The target was a bacterial SnoaL-like domain-containing protein.

Target sequence: MSRPEPLARWHAIAESRDPAGLAGLLAEDVTFRSPAVHTPQEGRDLTTAYLSAAIVVLGPTLTYVREWYDASSAVLEFRAELDGLSVHGIDMLTWGADGRLTDFTVMVRPFTGLQKLIELMAAELFGQ

Starting nanobody, numbered sequentially rather than by an antibody scheme: EVQLVESGGGLVQPGRSLTLSCAASGFTRDLNVIGWYRQAPGKQRELVAAILFGVGSLADSVKGRFTISRDNAKNSIYLQMNSLRPEDTALYYCAAMSQSRSVYYWGQGTQVTVSS

The predicted pose of the binder on its target:
């Protein structure tokens, strides 16, 4: 059983550390669910901004360790290291019939790794 | 539609402290990242601090001396500046990025001067 095409596209973007093509993978009304706040972030432009920043921040050390998927969704377990702090989390993806992501939810542990991730993302997003 | 108003600048001696505040009004729900830039005479504007989801990031030049915080009830962010040095002398701007990242809002700036 081969990976669903949207999952394979996400892996290609993450492995290349190049966010080019992200907007094409996302539905116009995609929802991004941050590990840091309750309120979802809505829309393709905002989700592209967050995921692009995350690729820049996490990419140098990120590895995917396990994955589970079905025809319309996937969970990808990842590990990373930021300034010597461990980051361990999951990316939860859901896509529609057209293969575009409609939900991208991230959960991260431990707390100190999450804090460092958000700190570095703030600098990446604001400094541009 | 978003307005940012800085306050708290002034003239202080080296080693002293100041707190800058930035009050945001208008469609502030569209703002995801808010922070501070500064510009010294003859220099490029530089990032000082940013805050996202309640987590602050600081430029290396100010780590250990400055902190950034947010009061959501007041739609305000604060830059606590301790152990001020002459090289911190600059016009400090509050800035914010919209949800689309294509629109930046800037305050008018507040002057901080550190000299004996």
């Amino acid at each position: 059983m081969s990976r669903p095409e949207p999952l394979a596209r996400w892996h290609a973007i993450a492995e290349s550390r190049d966010p080019a093509g992200l907007a094409g993978l996302l539905a116009e009304d995609v929802t991004f669910r941050s590990p840091a706040v309750h309120t979802p972030q809505e829309g393709r432009d905002l989700t592209t901004a967050y995921l692009s920043a995350a690729i820049v921040v996490l990419g140098p050390t990120l590895t995917y360790v396990r994955e589970w998927y079905d025809a319309s969704s996937a969970v990808l377990e990842f590990r990373a290291e930021l300034d010597g702090l461990s980051v361990h989390g999951i990316d939860m993806l859901t896509w529609g019939a057209d293969g575009r992501l409609t939900d991208f939810t991230v959960m991260v542990r431990p707390f100190t790794g999450l804090q460092k991730l958000i700190e570095l993302m703030a600098a990446e997003l604001f400094g541009q | 539609e978003v307005q940012l108003v800085e306050s708290g600048g002034g003239l202080v001696q080296p080693g002293r402290s100041l707190t800058l505040s930035c009050a945001a009004s208008g469609f502030t729900r569209d703002l995801n990242v808010i922070g501070w830039y500064r510009q010294a005479p003859g220099k490029q504007r530089e990032l000082v601090a940013a805050i996202l989801f309640g987590v602050g990031s600081l430029a290396d030049s100010v780590k250990g001396r400055f902190t950034i915080s947010r009061d959501n009830a007041k739609n305000s962010i604060y830059l606590q500046m301790n152990s001020l040095r002459p090289e911190d002398t600059a016009l400090y701007y509050c800035a914010a990025m919209s949800q689309s990242r294509s629109v930046y809002y800037w305050g008018q700036g507040t002057q901080v001067t550190v000299s004996s």

All structures and outcomes described here were computed from models of the binding interface, and none was measured.

## A95→W in CDR3

Predicted binding by the A95→W candidate fell far behind that of its parent, the starting design. A95 had rested against target F126, whereas the tryptophan variant could not be placed reliably. The indole probably required space that the target's ring occupied.

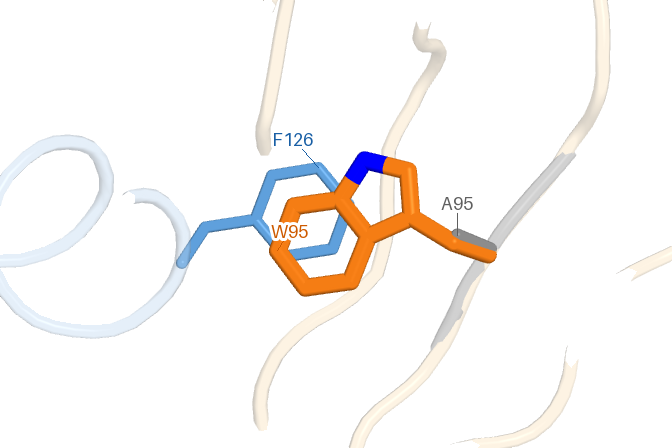
A95→W is overlaid on the parent's pose near target F126, with the old side chain gray, the new one orange and the target blue. The close-ups each come from a single predicted structure, whose polar contacts are dashed; the text goes by what most predictions agree on, which may be fewer bonds.

## A50→L in CDR2

A50→L greatly weakened predicted binding. The alanine had contacted target A122 and F126, and leucine left no dependable model of the complex. The target helix seemed to lie too close to admit a larger side chain.

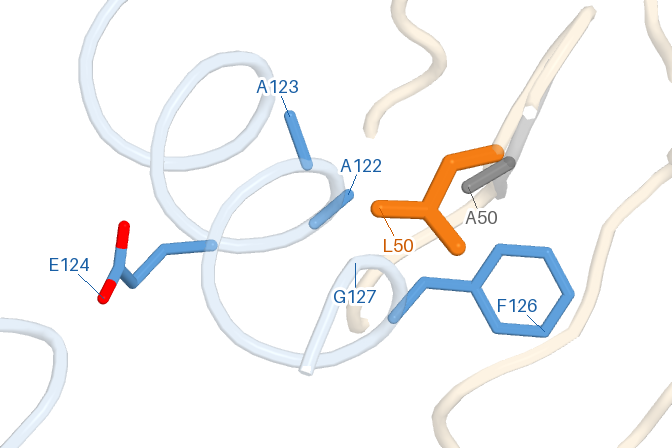
A50→L is overlaid on the parent's pose beside target A122, A123 and F126.

## S57→N in CDR2

S57→N appeared to hurt modelled binding severely. S57 had lain against target E119 and hydrogen-bonded to its backbone, but no reliable pose emerged with asparagine. Although also polar, the longer amide may have been unable to reproduce that geometry.

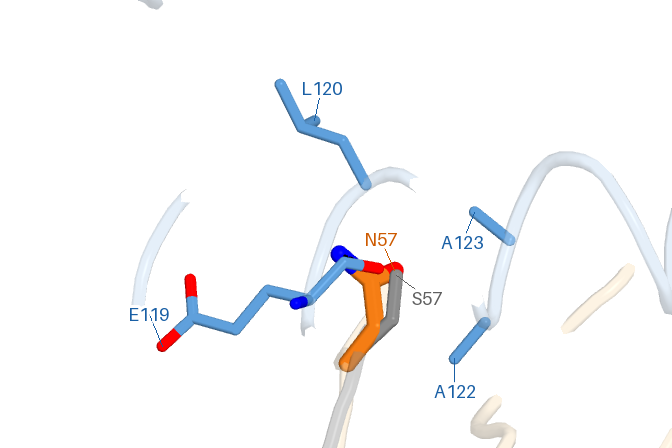
S57→N is shown with target E119, L120, A122 and A123.

## R101→G in CDR3

If tested, R101→G would be expected to outperform the parent. R101 had made no consistent contact, and glycine only grazed target L46. Nearby, binder S100 gained a backbone-to-backbone hydrogen bond with L46, while binder Q99 lost contact with it. Binder M97 shifted from target L125 to Y50, and binder L52 reached L125. Removing a long, charged side chain may have let the loop settle against the target. The substitution was carried forward.

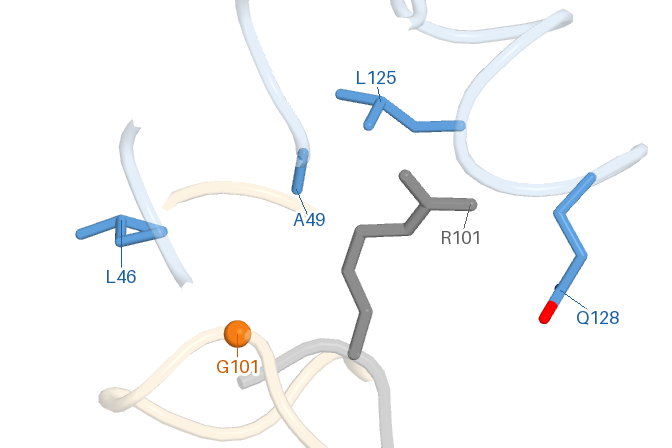
R101→G is shown with target L46, A49, L125 and Q128.

## Y104→R in CDR3

With Y104→R, predicted binding was better. The tyrosine had contacted target F126 and hydrogen-bonded to the backbone of L125, whereas arginine bonded to the backbones of F126 and Q128. Some contacts elsewhere disappeared, including a hydrogen bond between binder N32 and target Q41. Arginine suits exposed carbonyls at a helix end, although the benefit could also have come from removing tyrosine. This candidate became the parent.

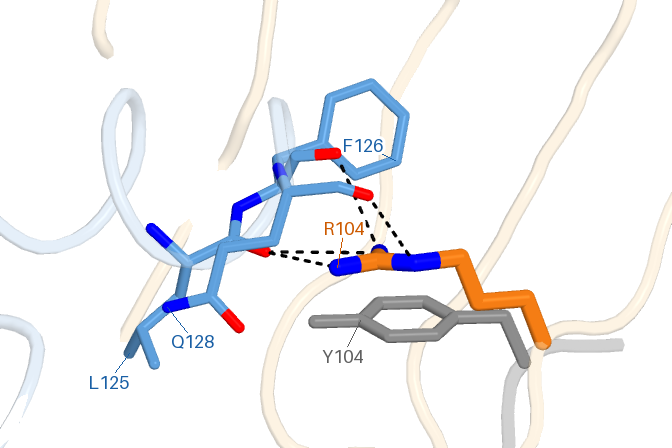
Y104→R is shown with target L125, F126 and Q128.

## M97→Y in CDR3

In this binder, M97→Y reduced predicted binding. M97 touched target L125 in the current parent, and tyrosine kept that contact while bonding to its backbone and reaching F126. However, binder A95 lost contact with F126, and binder N32 lost its hydrogen bond to target Y50. The ring may have disturbed more than it contributed.

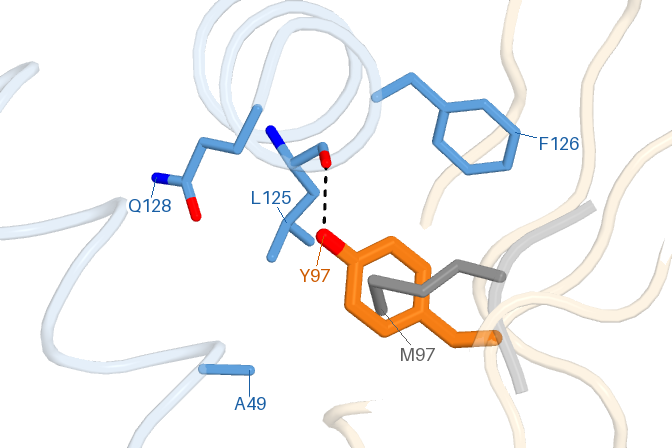
M97→Y is shown with target A49, L125, F126 and Q128.

## A96→Y in CDR3

Computed binding by the A96→Y candidate trailed that of the parent by a wide margin. Alanine had only brushed target F126, and tyrosine found no consistent partner. Contacts were gained elsewhere, including one between binder R104 and target F126, so the contacts did not explain the decline.

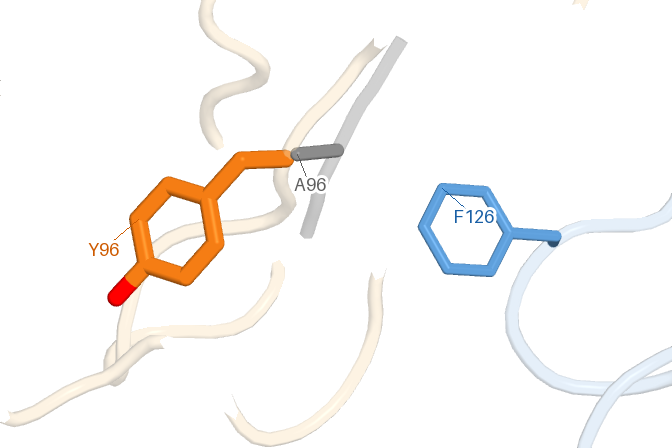
A96→Y is shown with target F126.

## F53→V in CDR2

F53→V weakened predicted binding. Phenylalanine had spanned target S34, A36, V37, Y50 and I118, of which valine retained only A36, V37 and I118. The smaller side chain was still hydrophobic but apparently too short to cover the whole patch.

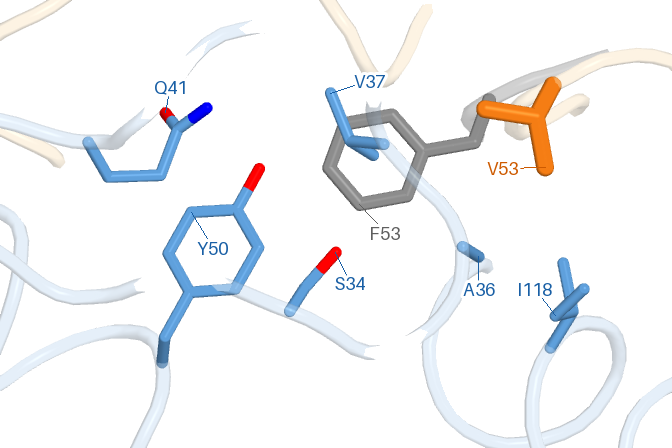
F53→V is shown with target S34, A36, V37, Y50 and I118.

## M97→F in CDR3

M97→F seemed to impair binding in the models. Phenylalanine added target F126 to the existing L125 contact, but binder A95 again parted from F126, and binder N32 lost its hydrogen bond to target Y50. That both aromatic substitutions incurred these losses suggested that ring bulk was responsible.

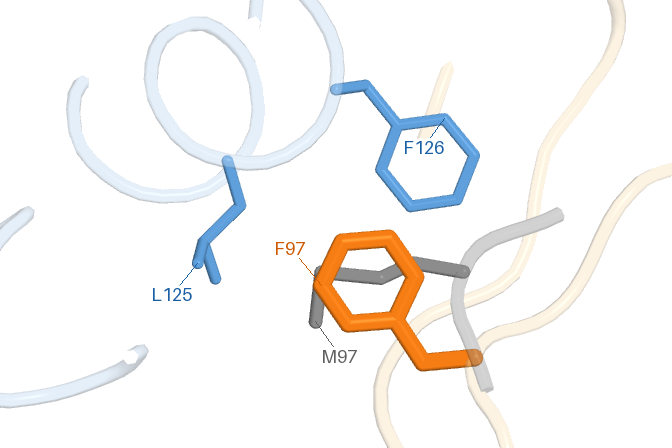
M97→F is shown with target L125 and F126.

## G56→A in CDR2

The G56→A candidate was predicted to come out behind the parent. Both residues made only marginal contact with target E119, and binder L52 gained target L125, leaving no evident cause among the contacts. The loop may have needed a backbone conformation more accessible to glycine.

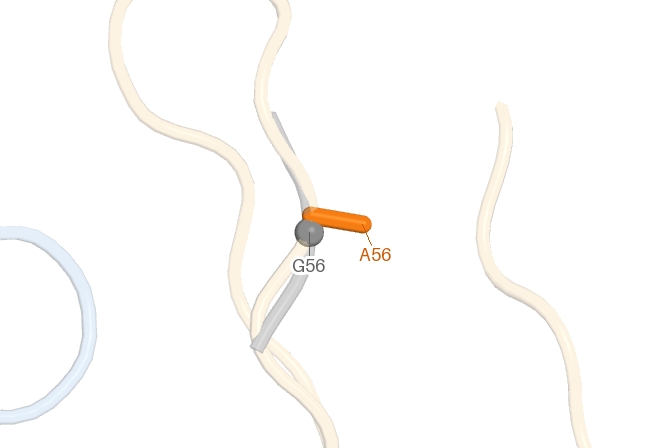
G56→A is shown with no target residue near enough to be drawn.

## G101→L in CDR3

Under G101→L, predicted binding was essentially unaffected. Glycine had skimmed target A49 in this parent, whereas leucine lay against L46, A49, Y50 and L125. The added contacts brought no clear advantage, and glycine was retained. The similar showing of two such different residues suggested that the earlier gain had come from removing arginine.

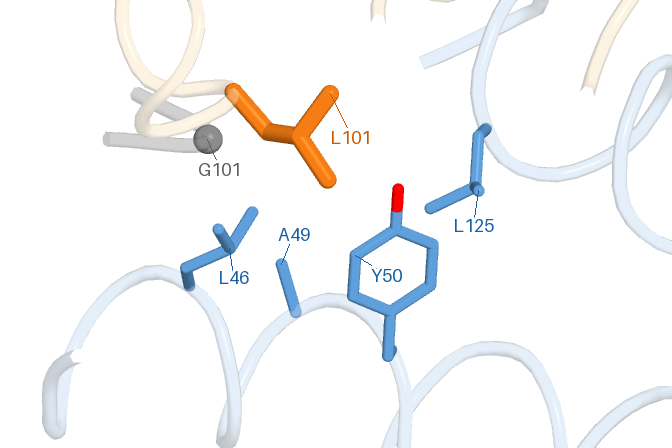
G101→L is shown with target L46, A49, Y50 and L125.

## F53→Y in CDR2

In this nanobody, F53→Y lowered predicted affinity. Tyrosine kept the contacts with target A36 and V37 and hydrogen-bonded to Y50, but gave up the packing against S34, Y50 and I118. Accommodating the hydroxyl probably displaced the ring. As with valine, less of the patch was covered.

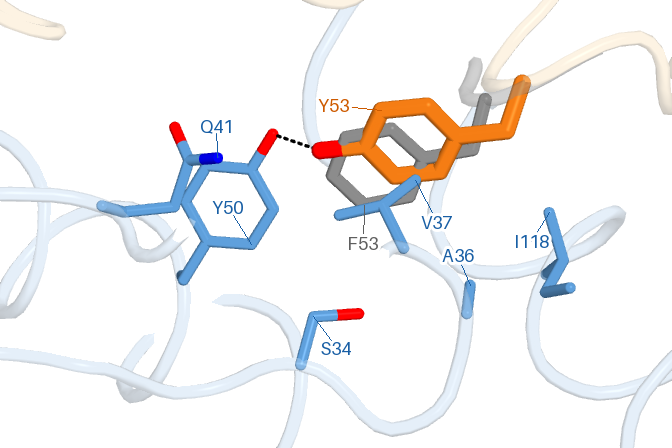
F53→Y is shown with target S34, A36, V37, Y50 and I118.

## L52→V in CDR2

Modelled binding by the L52→V candidate fell far short of the parent's. Leucine had nestled against target I118, M121 and A122, while the valine variant had no trustworthy pose. A shorter, β-branched side chain probably could not fill this hydrophobic site.

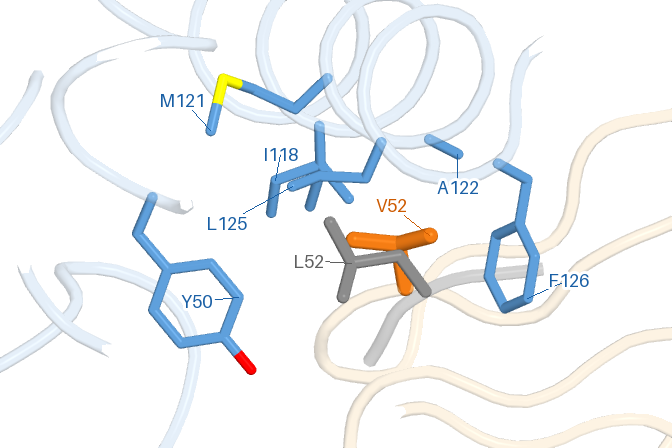
L52→V is shown with target residues including I118, M121, A122 and L125.

## R104→G in CDR3

R104→G left predicted binding about unchanged. The hydrogen bonds to the backbones of target F126 and Q128 vanished, and glycine made no lasting contact. Binder N32, L52 and M97 regained contacts with target Q41, L125 and Y50, respectively. Either these compensated, or arginine's bonds had mattered less than the removal of tyrosine. The parent kept R104.

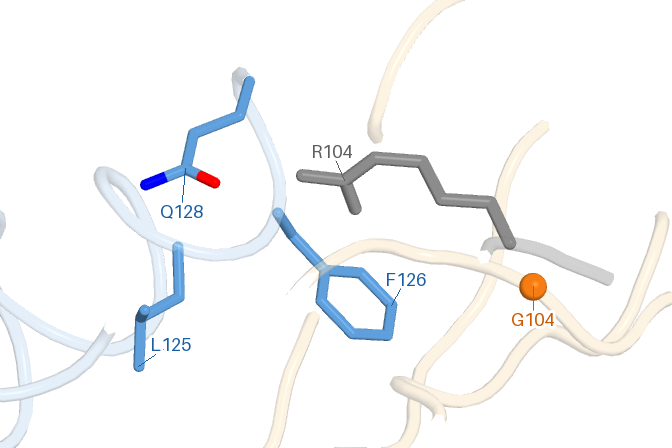
R104→G is shown with target L125, F126 and Q128.

## V55→F in CDR2

V55→F appeared to damage computed binding greatly. Valine had contacted target I118 and E119, whereas phenylalanine kept I118, left E119 and extended to F111 and Q115. Despite reaching more residues, the ring may have been too large to let CDR2 sit properly against the helix.

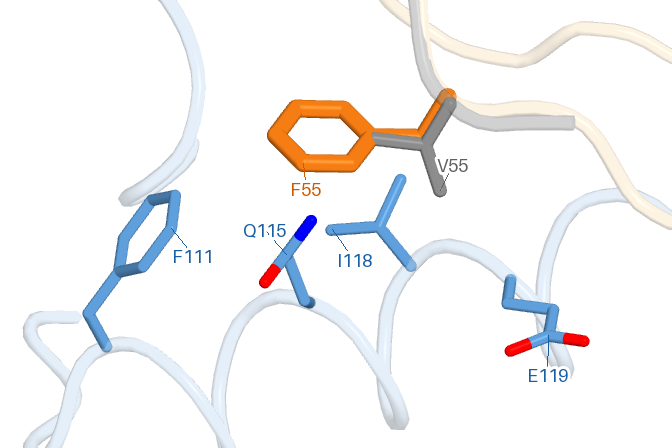
V55→F is shown with target F111, Q115, I118 and E119.

## L52→Y in CDR2

In a test, L52→Y would be expected to finish far behind the parent. Leucine's contacts with target I118, M121 and A122 gave way to an uncertain pose. Together with the valine result, this suggested a site closely matched to leucine in size and shape.

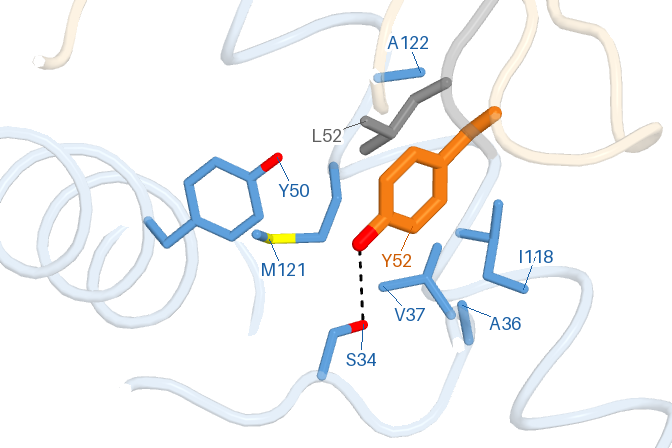
L52→Y is shown with target residues including Y50, I118, M121 and A122.

## Q99→L in CDR3

With Q99→L, predicted binding was better. Glutamine had contacted only target L46 in the parent, whereas leucine engaged L46, A49, Y50 and L125. This largely nonpolar surface probably suited an aliphatic side chain better than an amide. Leucine at binder position 101 had reached the same residues without benefit, so the position from which it approached seemed to matter. The substitution was kept.

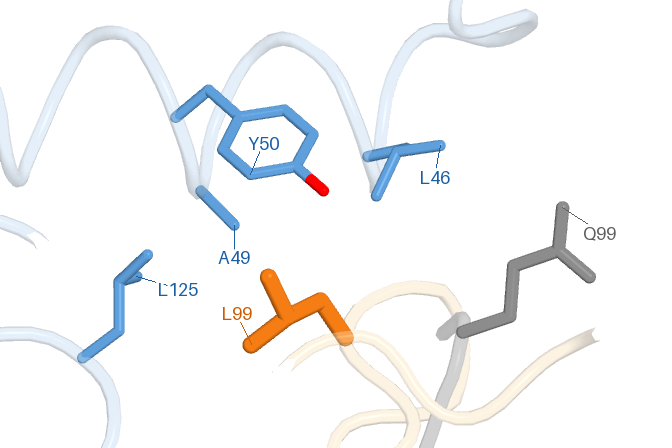
Q99→L is shown with target L46, A49, Y50 and L125, with the parent overlaid on the new pose.

## The final design and the target's preferences

The best design combined R101→G, Y104→R and Q99→L. It was predicted to bind far better than the starting nanobody, and its interface was modelled with confidence.

Final sequence: EVQLVESGGGLVQPGRSLTLSCAASGFTRDLNVIGWYRQAPGKQRELVAAILFGVGSLADSVKGRFTISRDNAKNSIYLQMNSLRPEDTALYYCAAMSLSGSVRYWGQGTQVTVSS

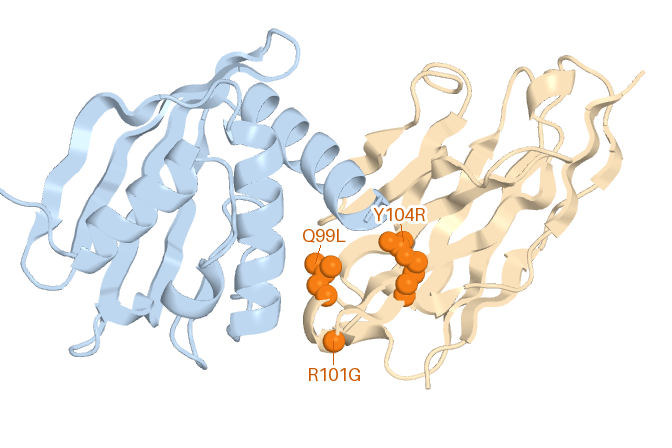
The final complex is shown with the target pale blue, the binder pale orange and the side chains that differ from the start as orange spheres.

The predictions favored a close, mainly hydrophobic fit around the target's C-terminal helix. Binder V33, Y37, L47, A50 and A95 surrounded target F126, with Y37 also bonding to its backbone. In CDR2, the models preferred leucine at 52 against target I118, M121 and A122, phenylalanine at 53 across the neighboring patch, and compact residues at 55 to 57, with serine bonding to the backbone of target E119. In CDR3, they preferred leucine at 99 and flexible methionine at 97. Two positions were more permissive, accepting glycine or leucine at 101 and arginine or glycine at 104.

The predictions argued against added bulk at binder A50, V55, G56, S57, A95 and A96, and against aromatic rings at 97. They also disfavored valine or tyrosine at 52 and 53, arginine at 101 and tyrosine at 104. Overall, they favored nonpolar coverage of target L46, A49, Y50 and L125 from binder position 99, while keeping the binder small where it approached the C-terminal helix most closely.